Redesigning a minibinder for the rRNA methyltransferase RsmD

Let's start with the chemical problem this site poses. The surface mixes greasy patches, at I68, I77, V97 and F104, with the positive charges of K81, K98 and K107 and the negative charges of E66 and E103. Through the middle runs a strand, F94 to A99, whose backbone can pair with a strand from a partner. A binder has to cover the grease, match the charges and keep that pairing in register.

The target is RsmD from an unclassified Nitrospinota bacterium, the enzyme that methylates guanine 966 of 16S rRNA; the sequence shown may be only one domain of it.

Target sequence: MRIISGLFKGRRLTAPNGLTIRPTPDKVKGAIFNIIGERIIESSFLDLFAGTGAIGIEALSRGAREVIFVDNSIKAINTIKKNLSIFNIQYSTFNIVKADAVEFIKKTGQQFDFIFLDPPYKSDLGEGALIEISRRNILKENGEVIWEHYYKTEYRRQNTEDRIKLKRTVRYGDTSLSFYNLNTDHCSLNTLL

The binder is a 63-residue minibinder. Its first helix lies near E66, N95 and the T108–Q110 loop, and its third strand pairs with the target strand through E57 and W59.

Starting design: MEEKVKEKVIELLEKLGFDISELYGNFDNDDFELKIDDDDDDNWYYVSIYYKGTLFEFWIFIN

This is the structural model for those sequences.
């Protein structure tokens, strides 16, 4: 797999043989950052379920100010560390956290412009993470949550009084990207007064 | 270099919202560890902190 655009365009990433991670196709990775566009520049980016770090490293290559990589697998942590060590990143901050994604969301006080999640397919970890993101106010006002999931996966957040709402879903074969932003319906009272 | 590293660690933990008030001036706390992660790469540091019942482990790159 390789970096598609930015400062590290064309550079290759390592994926150790013992690491069971489904890589994000280049087309899907390109689509994520084409939709985000220039908003990635100087942004704070959270890569939950980071795996090899491919998405977070693409964000750094495209000008993110800060990326935090979270994964609970020591093999993933070592892979991310190795991949980051081959670049001369001078103007961005990056940190790697070995933790459960939901526990990190519960305990962090930091806000992010973008939160990316690619949990194992056919698990409920994606829905669990979205619920906690809604409760914890870790998304900046104009920020987005991006969920890479199996195209048949359903999420029923619209049935609750959650602080985030589905903005769009885009499908690429068996994979979908779902984008969420803050639910402003609860905040529109200031417009009336 | 050592003061620089401690300063960066404090900045990270505070930014993440960890209450680290007991670590100021005392990095030899039982719930906290800071060390060079790899003898062959002096830019990587390992930090662990036991915080509100959870162990968090960080790998920090300081250039």
């Amino acid at each position: 797999m390789r970096i598609i655009s930015g400062l590290f365009k064309g550079r290759r990433l390592t994926a150790p043989n013992g690491l069971t991670i489904r890589p994000t196709p280049d087309k899907v990775k390109g689509a994520i950052f084409n939709i985000i566009g220039e908003r990635i520049i100087e942004s704070s980016f959270l890569d939950l379920f980071a795996g090899t770090g491919a998405i977070g490293i693409e964000a750094l290559s495209r000008g993110a100010r800060e990326v935090i990589f979270v994964d609970n697998s020591i093999k993933a942590i070592n892979t991310i560390k190795k991949n980051l060590s081959i670049f001369n990143i001078q103007y961005s901050t990056f940190n790697i956290v070995k933790a459960d994604a939901v526990e990190f969301i519960k305990k962090t006080g930091q806000q992010f412009d973008f939160i990316f999640l690619d949990p194992p397919y056919k698990s409920d970890l994606g829905e669990g993470a979205l619920i906690e993101i809604s409760r914890r106010n870790i998304l900046k006002e104009n920020g987005e949550v991006i969920w890479e999931h199996y195209y048949k996966t359903e999420y029923r957040r619209q049935n609750t009084e959650d602080r985030i709402k589905l903005k769009r879903t885009v499908r690429y074969g068996d994979t979908s990207l779902s984008f969420y932003n803050l639910n402003t319906d609860h905040c529109s009272l200031n417009t009336l007064l | 270099m050592e003061e620089k590293v401690k300063e960066k660690v404090i900045e990270l933990l505070e930014k993440l919202g960890f209450d680290i008030s007991e670590l100021y001036g005392n990095f030899d706390n039982d719930d906290f560890e800071l060390k060079i992660d790899d003898d062959d790469d002096d830019n990587w540091y390992y930090v662990s902190i036991y915080y509100k019942g959870t162990l968090f482990e960080f790998w920090i790159f300081i250039n």

Nothing here is measured: the structures are computed, and each change in binding reflects how favorably a structure prediction model rates that variant's interface.

1. The first mutant carries E33→S/F56→A. On the binder's first strand, E33 has no steady target contact. On the third, F56 lies against A99, F104 and K107. The modelled interface deteriorates, and the baseline stays as it is. Neither new residue can be placed with confidence. Alanine is probably too small to cover what the phenylalanine ring covers, though the paired E33 substitution keeps that from being certain.

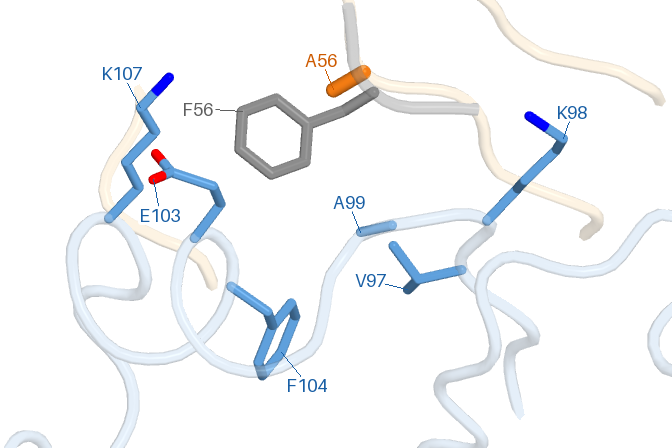
Close-up of F56→A, with the old side chain in gray, the new one in orange and target residues V97, K98, A99, E103, F104 and K107 in blue. Dashes in these pictures mark polar contacts in a single prediction; some don't hold up in repeat predictions, and the text doesn't count them.

2. Next comes L12→A/E14→S, on the binder's first helix. L12 rests against the target's N95, while E14 touches nothing steadily. This mutant is more likely to bind, by the model, and becomes the baseline. A12 now only grazes N95, but binder residues I60 and F61 pick up contacts with that asparagine, and E57 settles against K98. A greasy leucine gains little from a polar asparagine, so losing it may cost little. The two substitutions are not separated.

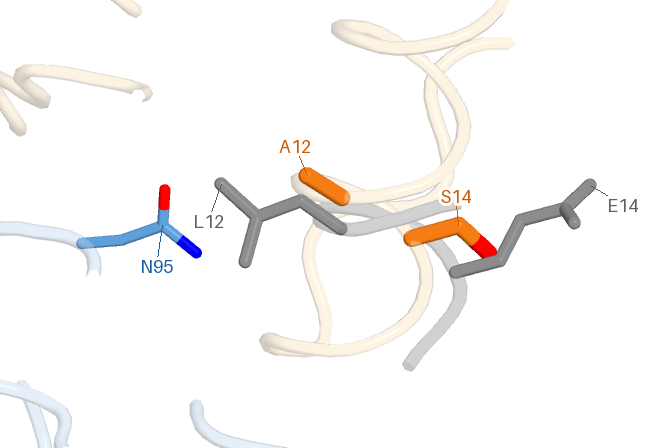
Close-up of L12→A and E14→S beside target residue N95.

3. Now three neighbors change at the end of the helix: L16→I/G17→F/F18→N. L16 covers I68 and F104, and its backbone hydrogen-bonds to T108 and G109. G17 makes only light contact with K107, T108 and G109, and F18 lies on K107. The triple mutant is predicted to improve binding, and it is carried forward. I16 keeps every contact L16 had, F17 covers K107 and T108, and N18 sits against G109. The phenylalanine has in effect moved one place along the loop, where it may cover more of the target, but the credit belongs to the set.

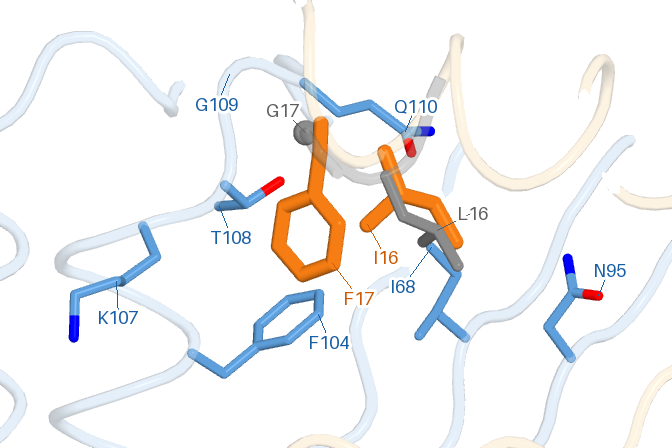
Close-up of L16→I and G17→F among target residues I68, N95, F104, K107, T108, G109 and Q110.

4. The single substitution T54→D falls on the binder's third strand. T54 hydrogen-bonds to both E103 and K107 on the target. The model predicts a large loss, so the baseline is unchanged. D54 does form a salt bridge with K107, but it also brings a negative charge close to E103. That repulsion probably outweighs the new attraction.

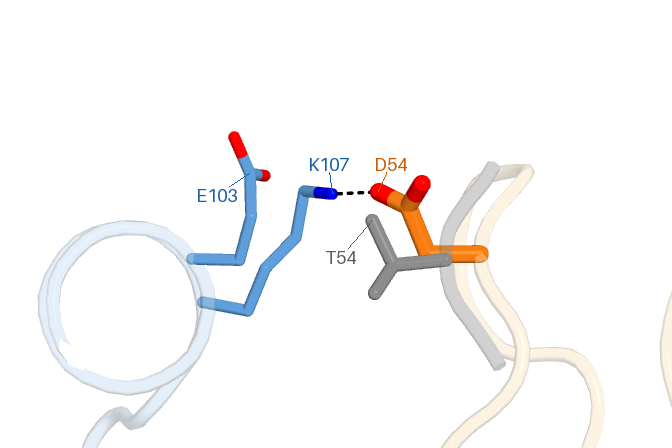
Close-up of T54→D beside target residues E103 and K107.

5. This mutant pairs F17→W in the loop with F58→D on the third strand. F17 covers K107 and T108; F58 sits on the target's V97. Binding is predicted to diminish sharply, and the double is set aside. Neither new side chain has a trustworthy position. A charged aspartate facing greasy V97 is a likely culprit, but tryptophan at 17 goes untested on its own.

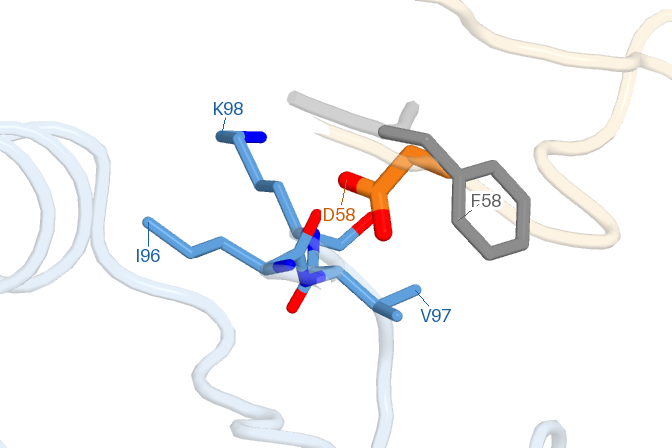
Close-up of F58→D, laid onto the earlier design's pose, near target residues I96, V97 and K98.

6. Here the pair is D41→V/I49→L. D41, in a binder loop, makes a salt bridge with K81. I49, on the second strand, has no steady contact. The modelled interface improves, and both substitutions stay in. V41 just grazes K81, so the contacts alone don't explain the gain. One possibility is that D41 belongs to a run of six aspartates, and removing one eases the repulsion among them.

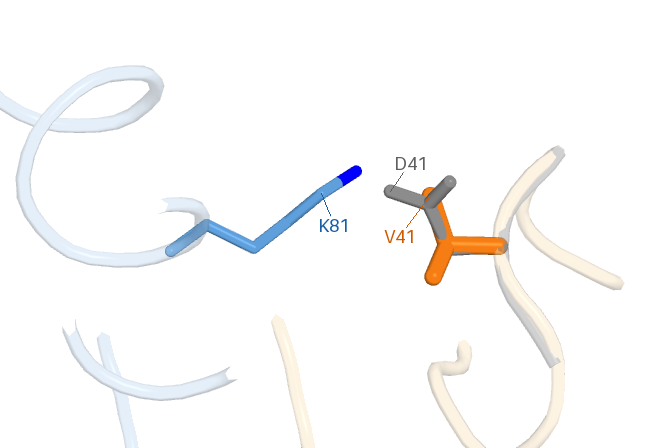
Close-up of D41→V beside target residue K81.

7. Three substitutions arrive together: K15→L/I16→F/E57→R. K15 forms a salt bridge with the target's E66 and leans on Q110. I16 covers I68 and F104 and holds its backbone bonds to T108 and G109. E57 pairs with K98 through both its backbone and its charge. The triple is much less likely to bind, by the model, and is not kept. No reliable contacts can be read. Both charge pairs are given up, and R57 would set positive against positive at K98, but the mutant can't say which change matters most.

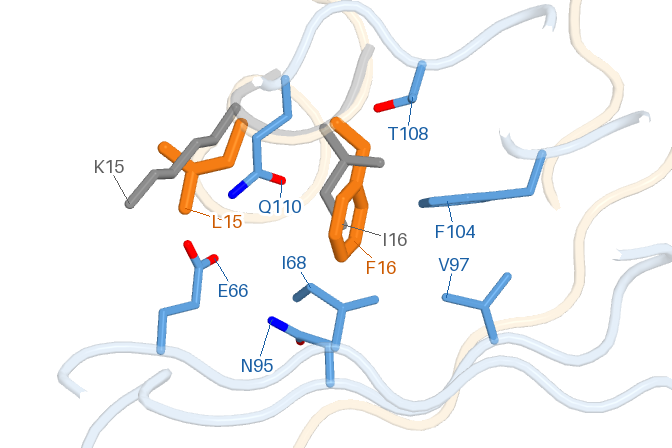
Close-up of K15→L and I16→F among target residues E66, I68, N95, V97, F104, T108 and Q110.

8. One substitution, F17→G, takes away the loop phenylalanine that covers K107 and T108. A large predicted loss follows, and F17 stays in the baseline. G17 only skims K107, T108 and G109. K15 takes over the backbone bonds that I16 had been making, and I16 lets go of I68. Glycine has no side chain to cover this patch, which probably accounts for much of the drop.

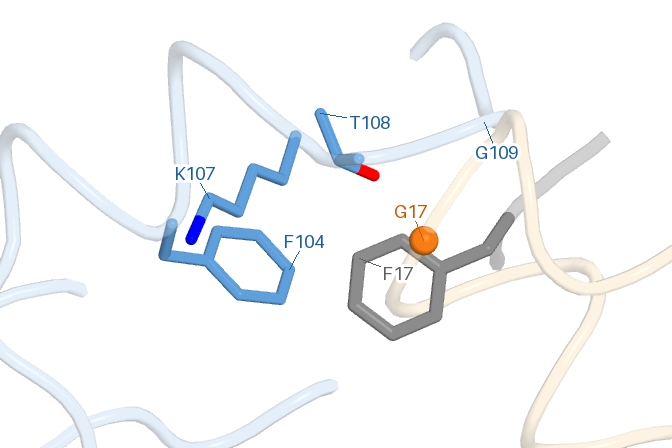
Close-up of F17→G beside target residues F104, K107, T108 and G109.

9. The next mutant is W44→F/T54→D. W44, on the second strand, covers K81, L84, F94 and I96 and hydrogen-bonds to S85. T54 bonds to E103 and K107. This double is predicted to impair binding badly, so the baseline holds. F44 keeps all four of those packing contacts but not the bond to S85; D54 holds nothing steadily, and the whole pose shifts. Since T54→D alone already brings a large predicted loss, phenylalanine at 44 can't be judged from this.

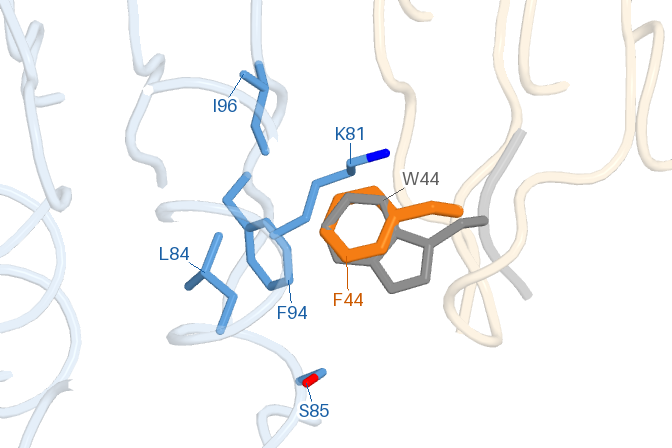
Close-up of W44→F among target residues K81, L84, S85, F94 and I96.

10. Position 44 comes up again, this time alone, as W44→L. The tryptophan's contacts are the ones just described: K81, L84, F94, I96 and the bond to S85. The substitution is predicted to boost binding, and leucine enters the baseline. L44 touches only K81 and F94, yet I16 and I60 now reach N95, and F61 reaches I89. A smaller side chain here may let the rest of the binder settle closer.

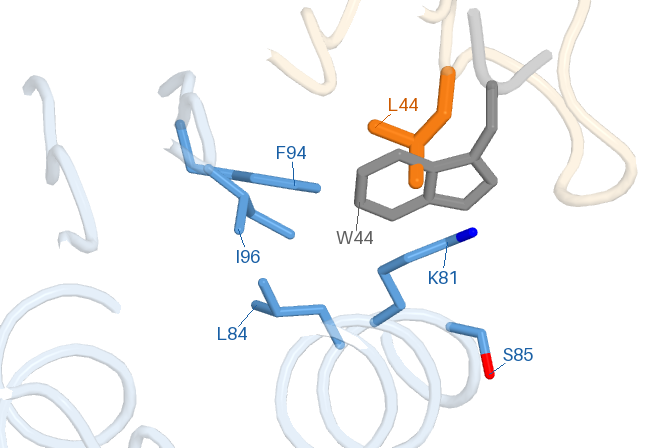
Close-up of W44→L among target residues K81, L84, S85, F94 and I96.

11. F17→G/N18→F moves the phenylalanine back to position 18. F17 covers F104, K107 and T108, and N18 rests on G109. There is a predicted loss, and the baseline keeps its loop. F18 reaches the same three residues F17 did, but K15 loses both E66 and Q110, and I16 loses F104. The ring can find its patch from either position; from 18, the neighboring contacts seem to pay for it.

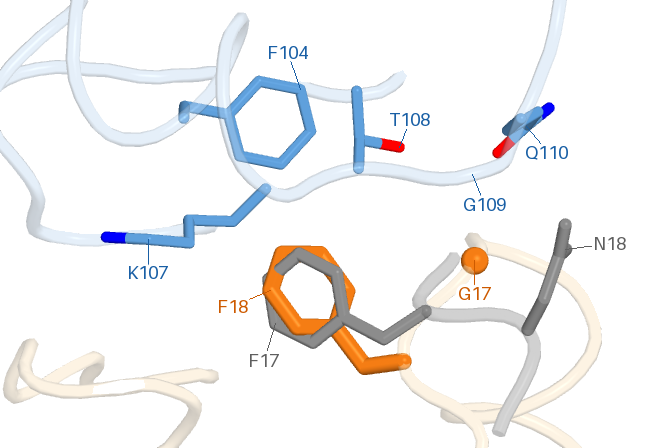
Close-up of F17→G and N18→F among target residues F104, K107, T108, G109 and Q110.

12. Now I16→L/F17→G. I16 covers I68, N95 and F104, with its backbone bonded to T108 and G109; F17 covers F104, K107 and T108. The modelled interface deteriorates by a wide margin, and neither substitution is adopted. L16 still covers its greasy neighbors and adds V97, but both backbone bonds are gone, and G17 only brushes K107. The missing ring at 17 is probably part of the trouble; the share owed to leucine is unclear here.

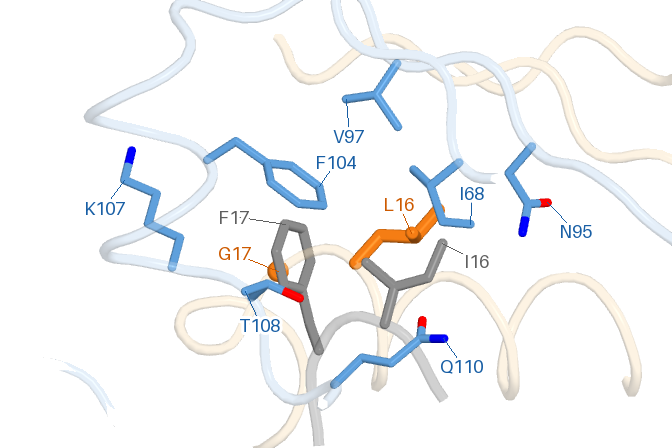
Close-up of I16→L and F17→G among target residues I68, N95, V97, F104, K107, T108 and Q110.

13. I16→L then stands alone, against the same I16 contacts. By the model, this mutant is far less likely to bind, and isoleucine remains. The new leucine has no dependable position, so there are no contacts to compare. The two side chains match in size and polarity and differ only in branching, so simple chemistry doesn't explain so large a drop.

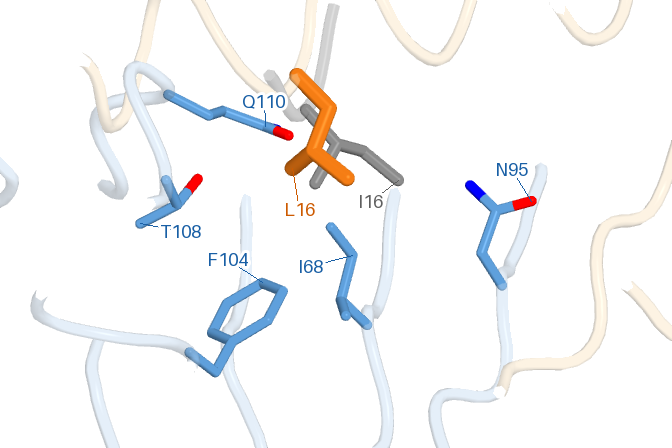
Close-up of I16→L, laid onto the earlier design's pose, among target residues I68, N95, F104, T108 and Q110.

14. F17→G is tried by itself once more, now with L44 in the background. F17 covers F104, K107 and T108. Binding is again predicted to diminish greatly, and the baseline does not move. G17 makes only slight contact with K107, T108 and G109, while Y51 and K52 both come away from K107. The reading is the same as before: without a side chain at 17, this patch is probably left uncovered.

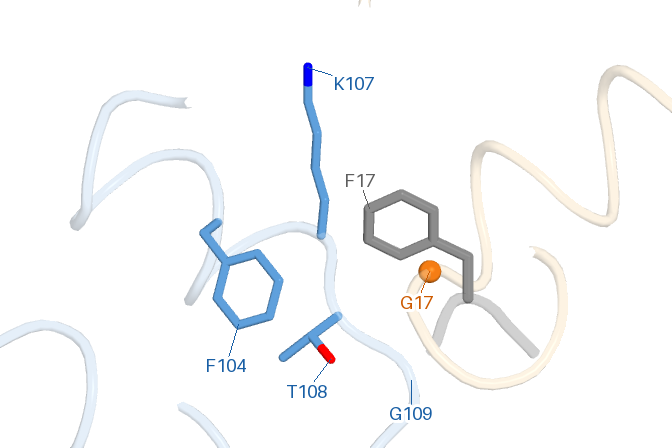
Close-up of F17→G beside target residues F104, K107, T108 and G109.

15. The substitution W59→V sits at the center of the third strand. W59 covers I77, K81, I96 and K98, and its backbone pairs with I96. The result is a large predicted loss, and tryptophan stays. The model finds no pose it can trust. Valine is much smaller, and probably can't span a surface that tryptophan covers with one broad side chain.

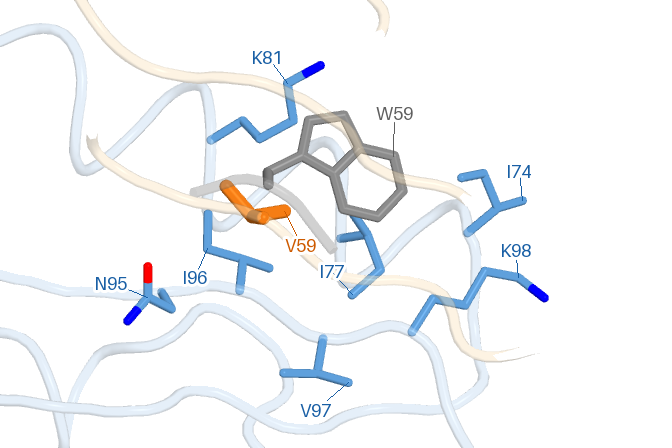
Close-up of W59→V, laid onto the earlier design's pose, among target residues I74, I77, K81, N95, I96, V97 and K98.

16. L44→A/F58→M trims two strand residues. L44 touches K81 and F94, and F58 sits on V97. This double is predicted to impair binding severely, and it goes no further. Neither new residue is placed reliably. Alanine offers less surface than leucine, which may contribute, but the two effects can't be told apart.

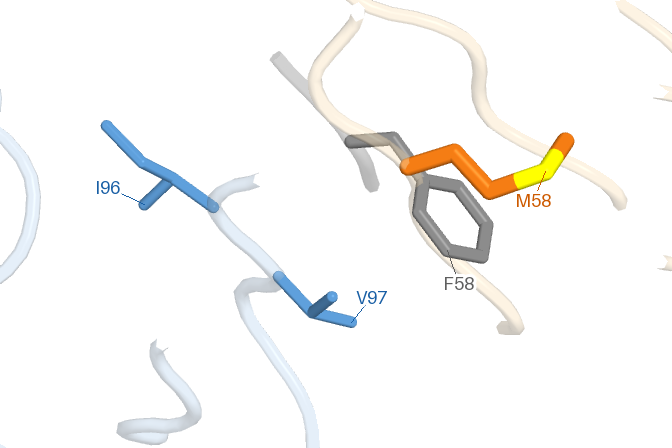
Close-up of F58→M, laid onto the earlier design's pose, beside target residues I96 and V97.

17. I16→L/T54→D brings together two substitutions already seen singly. I16 holds I68, N95, F104 and the backbone bonds to T108 and G109; T54 bonds to E103 and K107. The predicted loss is large, and the baseline stands. Again the pose is too uncertain to read. Each change does serious predicted harm alone, and nothing suggests that one rescues the other.

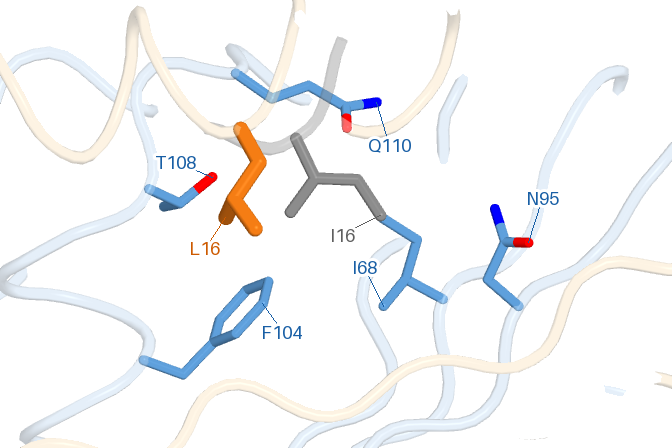
Close-up of I16→L, laid onto the earlier design's pose, among target residues I68, N95, F104, T108 and Q110.

18. Last, F17→M/F58→L. F17 covers F104, K107 and T108, and F58 sits on V97. The mutant is much less likely to bind, by the model, and both phenylalanines remain. No firm contacts emerge. Both replacements stay greasy but lose the aromatic ring, which may be what counts, at one position or both.

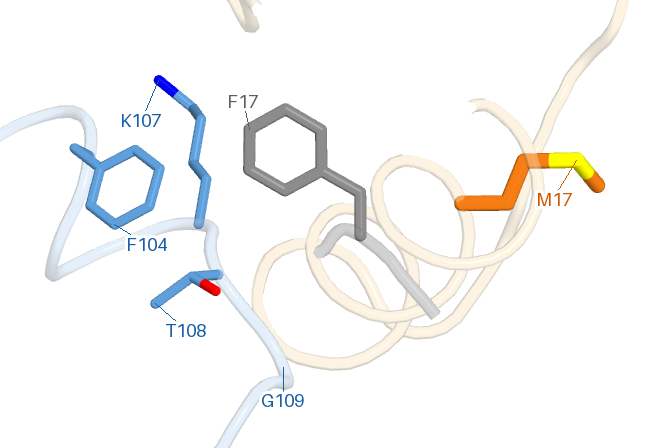
Close-up of F17→M, laid onto the earlier design's pose, beside target residues F104, K107, T108 and G109.

The best design overall is therefore the mutant from paragraph 10, with L44 added to the earlier gains. It is predicted to bind far better than the starting design.

Final design: MEEKVKEKVIEALSKIFNDISELYGNFDNDDFELKIDDDDVDNLYYVSLYYKGTLFEFWIFIN

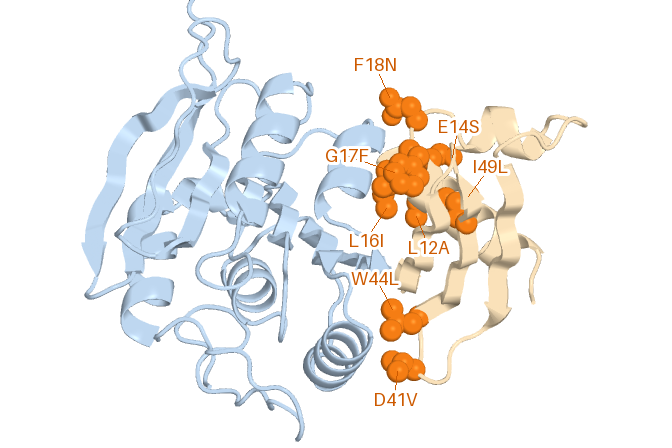
The whole final complex, target in pale blue and binder in pale orange, with the side chains that differ from the start as orange spheres.

So what does this target want from a binder? The predictions favor a phenylalanine at 17 over F104, K107 and T108. Glycine there fails alone in two backgrounds, while tryptophan and methionine were tried only in company. They favor isoleucine at 16, where leucine does badly alone for reasons the contacts don't show. At 59 they favor a broad tryptophan over I77, K81, I96 and K98.

Position 54 wants a neutral, polar side chain such as threonine between E103 and K107; an acid there is the thing to avoid. At 44, leucine is preferred to tryptophan, with phenylalanine and alanine still unresolved. Aromatic residues at 56 and 58 look valuable, and the charge pairs of K15 with E66 and E57 with K98 look worth keeping, but all four were changed only alongside other residues.

Finally, not every contact is worth defending. L12 and D41 both touch the target, yet the mutants that replace them are predicted to improve, and D39 still offers K81 a negative partner in the final model.